The target is an AraC family transcriptional regulator from Actinomycetes.

Target sequence: MDFDLSPPIGVGPLRIGMTRQSANAALDSFRDLSAVSESDRPGQRIFRPSGLMISIHCMRDMLEAIELGRPSAQTDRVIFRGLDVFAIPARELVQRMGEYTSIEADPDDPASLVVSDLLLSFWRPFTADDEPEEEQGYYFSSVLLARPGYYDTPAQAAERLQQSS

Starting nanobody: EVQLVESGGGLVQPGRSLTLSCAASGFTVSTYNMGWYRQAPGKQRELVAAIGGEMLVYADSVKGRFTISRDNAKNSIYLQMNSLRPEDTALYYCAIQETFIIQRFARGLPDYWGQGTQVTVSS

A model of the two together, with the target as the first chain:
């Protein structure tokens, strides 16, 4: 199955801004219930046999972030603009994203890629761009799709409130 | 009430092993992202290892030496630490996150922390 990232909107039936109850119902609706395991929990689903993980974060009963974890098998794919974000090397994904939009490097977290214009962030626990057998450092381990303003500093958040009033 | 109690720290020589344990109460360990952080004197707290659902992640500095595991029957997680080095000297914290966002957990934003257990690696 292909899971299409559609920032700022969401991922399939998961829509930024929906209630916690609706978001949990949307998690259950992605495919045949026989594929949902008993290890699934409120706000998280593991899709078998691939091991793809989807997690949601709600603030004040509003879905603000959706995280997808890299599957072990390619039978489920996470797609952004035709790119399988977990199947291509992280270094290549960084290059491809830089061709379309601004990229923000965090010098305190060089293994992360924040694409704030697209409300996406990609993460790995370490960088291993020359070691394809070190998959956790060669590929990104997760992608997070977030609401507008999720990455604001306190100063940016204050400025946003003044402009949107 | 959520409680996390770490144990298993101590003083060991380089090259030896320790197993850290984190006993949890007030929730079921199979339900949440859980993991181990450490803080060396004068340094920021850093992620060591995490387990969320079926995802296992390790910091580069401990990969191949440390193993995180979960025992649902004992409502506990463990950190097996092999081939210990002096730079592994730190206060080790168990942590959980009620909201399942690994990137928040990895960036030092879990919801609950234990009090920590000291590991000292010295000859």
């Amino acid at each position: 199955m292909d899971f299409d990232l559609s920032p700022p909107i969401g991922v399939g039936p998961l829509r930024i801004g929906m209630t916690r109850q609706s978001a949990n119902a949307a998690l259950d609706s992605f495919r045949d219930l026989s594929a949902v395991s008993e290890s699934d929990r409120p706000g998280q689903r593991i899709f078998r046999p691939s091991g793809l993980m989807i997690s949601i974060h709600c603030m004040r009963d509003m879905l603000e972030a959706i995280e997808l974890g890299r599957p072990s098998a390619q039978t489920d794919r996470v797609i952004f603009r035709g790119l399988d974000v977990f199947a291509i090397p992280a270094r290549e994904l960084v290059q491809r994203m830089g061709e379309y939009t601004s990229i923000e490097a965090d010098p305190d977290d060089p293994a992360s890629l924040v694409v704030s214009d697209l409300l996406l962030s990609f993460w790995r626990p370490f960088t291993a761009d020359d070691e394809p057998e070190e998959e956790q450092g060669y590929y990104f381990s997760s992608v997070l799709l977030a609401r507008p303003g999720y990455y604001d500093t306190p100063a940016q958040a204050a400025e946003r409130l003044q402009q949107s009033s | 009430e959520v409680q996390l109690v770490e144990s298993g720290g101590g003083l060991v020589q380089p090259g030896r092993s320790l197993t850290l344990s984190c006993a949890a109460s007030g929730f079921t360990v199979s339900t949440y992202n859980m993991g181990w952080y450490r803080q060396a004197p004068g340094k920021q707290r850093e992620l060591v290892a995490a387990i969320g659902g079926e995802m296992l992640v390790y910091a580069d500095s401990v990969k191949g030496r440390f193993t995180i595991s979960r025992d649902n029957a004992k409502n506990s997680i463990y950190l097996q630490m092999n081939s210990l080095r002096p730079e592994d000297t730190a206060l080790y914290y168990c942590a959980i996150q009620e909201t399942f966002i690994i990137q928040r957990f990895a960036r030092g934003l879990p919801d609950y922390w234990g009090q920590g257990t000291q590991v000292t690696v010295s000859s």

All structures and binding outcomes here are computed predictions, not measurements.

The starting design is the first reference, with residues numbered sequentially along each chain. M55R replaces a CDR2 methionine that rests against target G69. In the model it seems to hurt binding badly. The variant has no reliable bound position, so contacts cannot explain the loss.

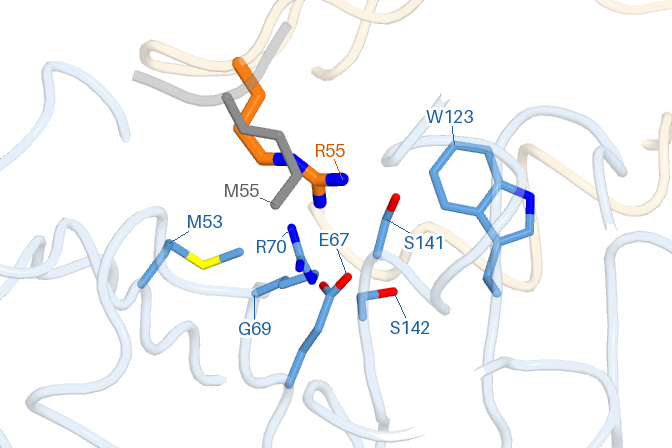
M55R near target M53, G69 and R70, with the old side chain gray, the new one orange and target residues blue. Here and below, any dashes link polar atoms that lie close in one sampled model; some don't hold up in repeat predictions, and the text doesn't count them.

The next variant pairs Y58T in CDR2 with I101N in CDR3. Y58 only grazes target P125, F126 and Q136, whereas I101 sits against target S55, H57, E67 and L144. The binder is now predicted to bind less readily, and its placement is uncertain. Putting a polar amide at a well-packed position may be costly, but the two replacements cannot be separated.

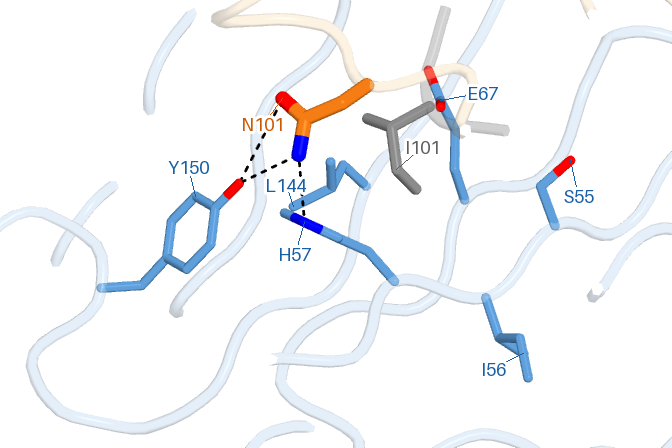
I101N among target S55, H57, E67 and L144.

M55T comes with F100H, which replaces a CDR3 phenylalanine that lies against target Q44 and makes a backbone hydrogen bond to target S55. If both are introduced, the prediction is impaired binding. No dependable complex emerges. Both side chains become smaller and more polar, and either could be responsible.

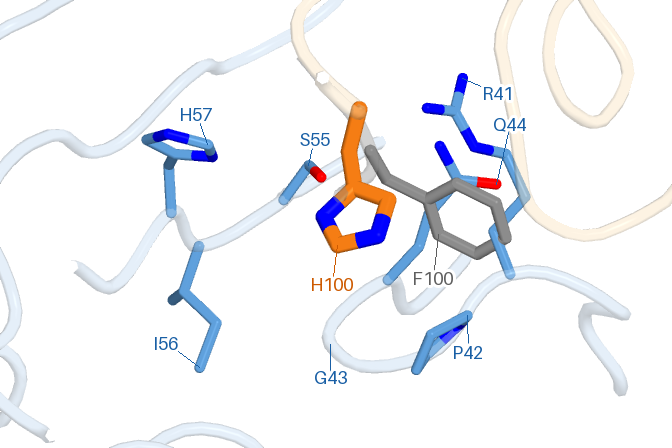
F100H beside target R41, Q44 and S55.

M55H puts an imidazole ring in place of the methionine touching target G69. With this replacement, predicted binding weakens sharply, again without a trustworthy pose. In this background, methionine appears to suit the site better than either histidine or arginine.

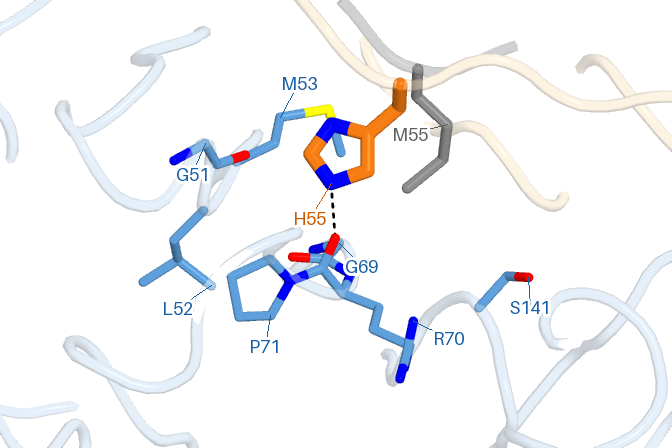
M55H near target M53, G69 and R70.

Y58W enlarges the lightly engaged CDR2 tyrosine, while R107G removes a CDR3 side chain that forms a salt bridge with target D109. This variant is expected to bind more weakly than the reference, and it cannot be placed reliably. The missing charge, a looser loop or the bulkier ring could each contribute. The starting design remains the reference.

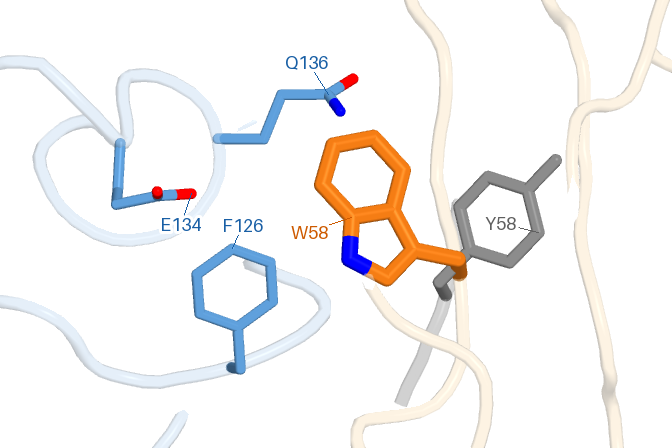
Y58W near target F126, E134 and Q136.

N33L replaces a CDR1 asparagine that just brushes target Q44. It seems to help modelled binding greatly, and the variant becomes the reference. L33 itself makes no lasting target contact. Elsewhere, binder I101 gains packing with target I56, and binder R104 with target H57, while the binder-to-target contacts M55–G69 and I101–L144 and the F100–S55 hydrogen bond disappear. These shifts do not clearly explain the gain; leucine may act indirectly, by influencing how the neighbouring loops sit.

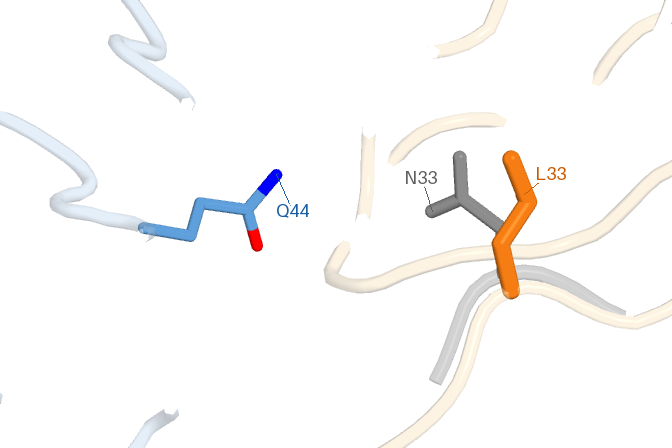
N33L near target Q44.

A106F enlarges a CDR3 alanine lying against target W123. The binder is now predicted to bind far less readily, with no convincing bound arrangement. A likely reason is that the space beside the tryptophan admits a methyl group but not an added phenyl ring.

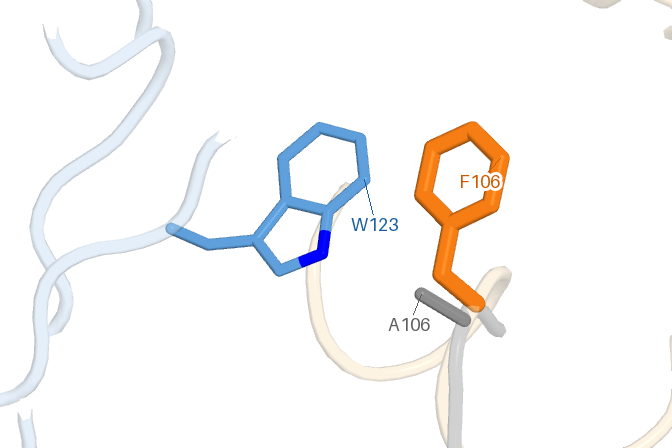
A106F beside target W123.

I101L moves one branch of a side chain that, in this reference, touches target S55, I56, H57 and E67. If it is introduced, the computed verdict is a large impairment. Leucine keeps only H57 and E67. Binder R104 also loses target H57 and Y150, although binder F100 gains contacts with target M53 and S55. Leucine matches isoleucine in size and is similarly hydrophobic, so shape probably matters here.

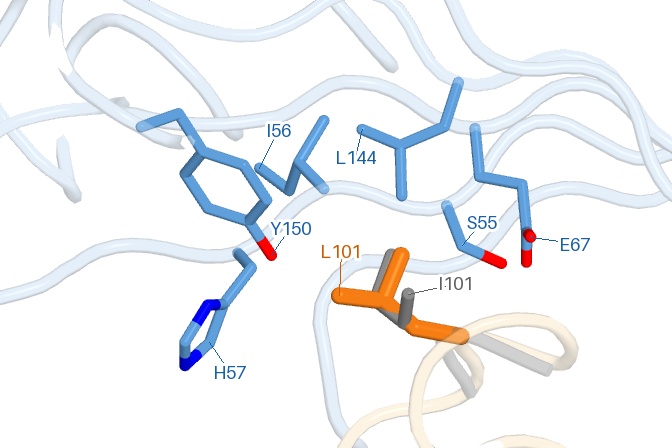
I101L among target S55, I56, H57 and E67.

G52N and M55R come together in CDR2. G52 has no stable target contact, and M55 now rests on target M53. With the pair, predicted binding improves, and both join L33 in the new reference. N52 hydrogen-bonds to target Q44, while R55 keeps the M53 contact and hydrogen-bonds to the backbone of target G51 and R70. Binder F100 regains its bond to target S55.

The added bonds plausibly outweigh some costs: binder V57 and I102 lose packing with target W123 and E67 respectively, and binder R70 approaches the like-charged target R41. M55R alone fared very poorly in the starting design, so context seems to matter, but the contributions of L33, N52 and R55 to this result are not separated.

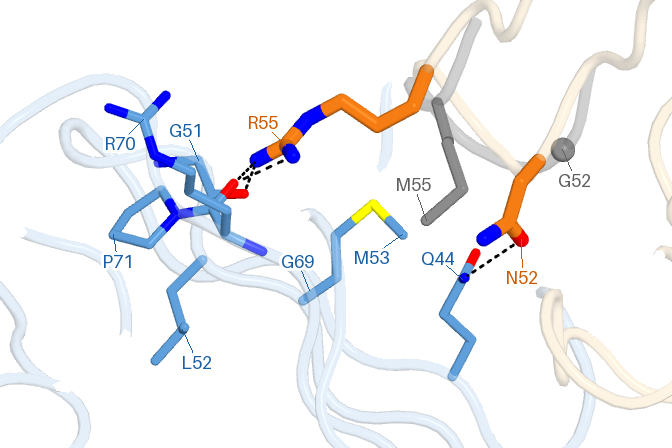
G52N and M55R near target Q44, G51, M53 and R70.

R55S shortens that hydrogen-bonding arginine, and R104W replaces a CDR3 arginine lying against target H57, Y150 and Y151. This variant is computed to bind more weakly than the reference. S55 loses the bonds to the target backbone and scarcely reaches M53. W104 touches target H57, A65 and Y150 and hydrogen-bonds to Y150, but binder I101, Q103 and R107 each lose some packing. Serine's short reach or a disturbance of CDR3 could account for the decline.

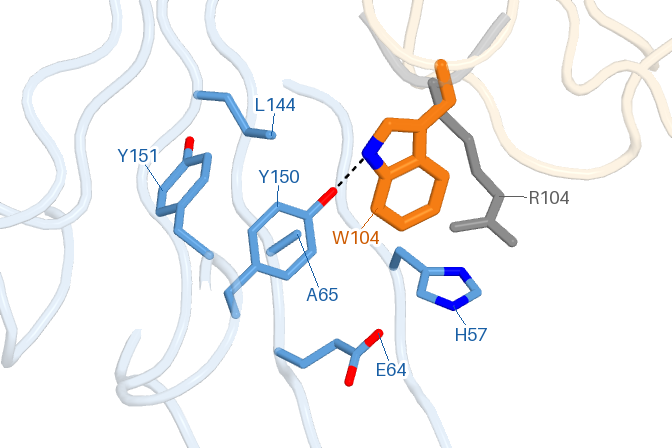
R104W near target H57, A65, Y150 and Y151.

L56I alters a CDR2 residue whose backbone hydrogen-bonds to target Q136. In the model it seems neutral for binding, and it is not carried forward. The bond survives, as one might expect of a main-chain interaction, though binder V57 loses contact with target P125.

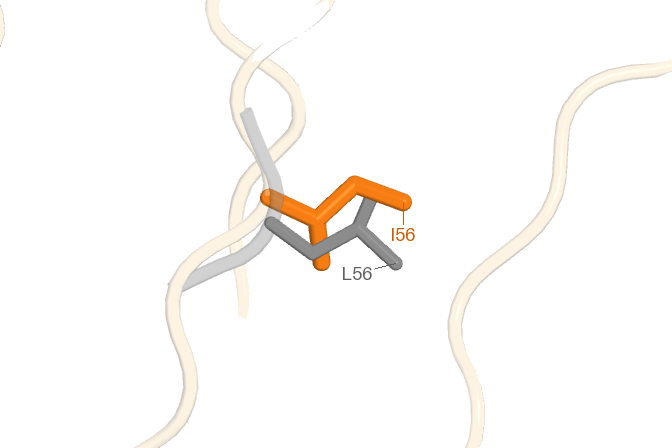
L56I, with no target residue close enough to be drawn.

Q103V replaces a CDR3 glutamine that hydrogen-bonds to target S121 and S142, packs against target S121, W123 and L144, and bonds through its backbone to target E67. The binder is now expected to bind less readily. Valine keeps the backbone bond and touches target W123 and Y151, while binder R104 loses Y151. Its nonpolar side chain cannot bond to the serines, which probably explains the loss.

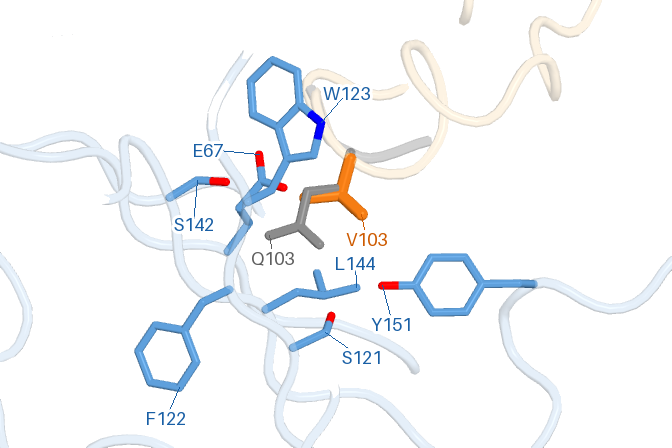
Q103V among target E67, S121, W123 and S142.

T31R replaces a CDR1 threonine that skims target S39, D40 and P42, and T99H a CDR3 threonine resting on target H57. If both are introduced, the prediction is essentially no change, so the reference stands. R31 bonds to the backbone of S39 and packs against P42, while H99 adds a hydrogen bond to H57. The new polar contacts may only repay the cost of giving up bonds to water.

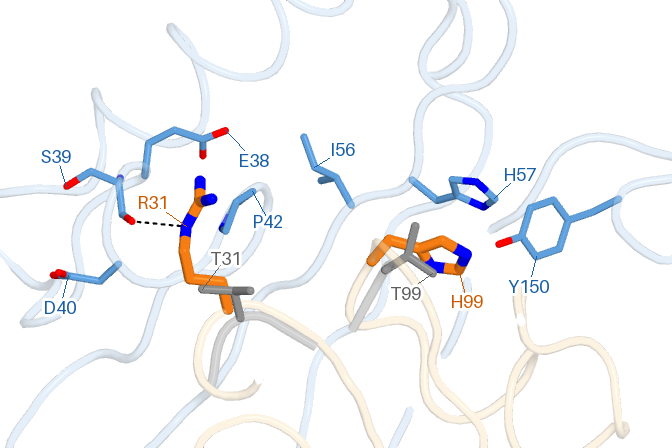
T31R and T99H near target S39, P42 and H57.

I101T changes the isoleucine now surrounded by target S55, I56, H57, E67 and L144. With it, predicted binding weakens greatly, and the pose becomes uncertain. Threonine branches like isoleucine but is shorter and polar, suggesting that branching alone is not enough.

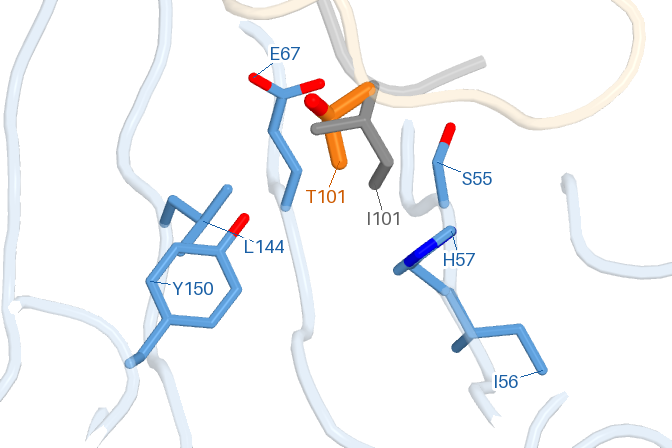
I101T among target S55, I56, H57, E67 and L144.

L56V trims the CDR2 leucine whose backbone bonds to target Q136. This variant is predicted to bind about as strongly as the reference and is not kept. The bond persists, binder V57 gains packing with target W123 and Q136, and binder I102 with target E67. As with L56I, the backbone seems to matter more than the exact aliphatic side chain.

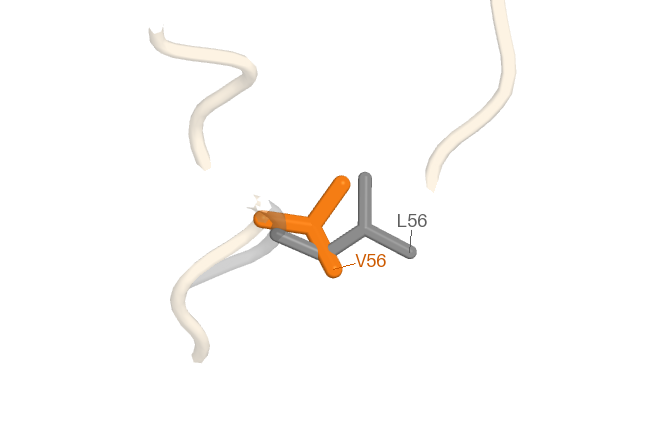
L56V, with no target residue near enough to be shown.

The best design overall carries N33L, G52N and M55R, and is predicted to bind far better than the start.

Final sequence: EVQLVESGGGLVQPGRSLTLSCAASGFTVSTYLMGWYRQAPGKQRELVAAINGERLVYADSVKGRFTISRDNAKNSIYLQMNSLRPEDTALYYCAIQETFIIQRFARGLPDYWGQGTQVTVSS

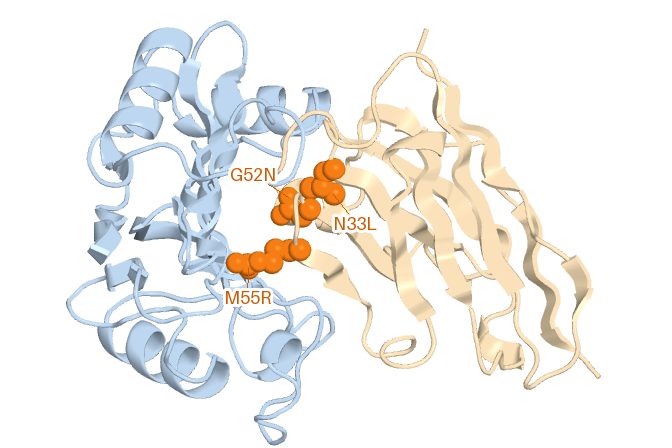
The whole final complex, with the target pale blue, the binder pale orange and the side chains that differ from the start as orange spheres.

The predictions favor a binder that holds this target mainly through CDR3 and CDR2. In CDR3 they favor isoleucine at 101 against target S55, I56, H57 and E67, glutamine at 103 for hydrogen bonds to target S121 and S142, and a small residue at 106 beside target W123. F100, R104 and R107 are sensible to retain, although each was replaced only alongside another residue. In CDR2 they favor the hydrogen-bonding pair N52 and R55, with leucine at 33 in CDR1, while position 56 accepts leucine, isoleucine or valine. They argue against reshaping 101 or making it polar, removing the amide at 103, adding a large ring at 106, and installing R55 without its companion replacements.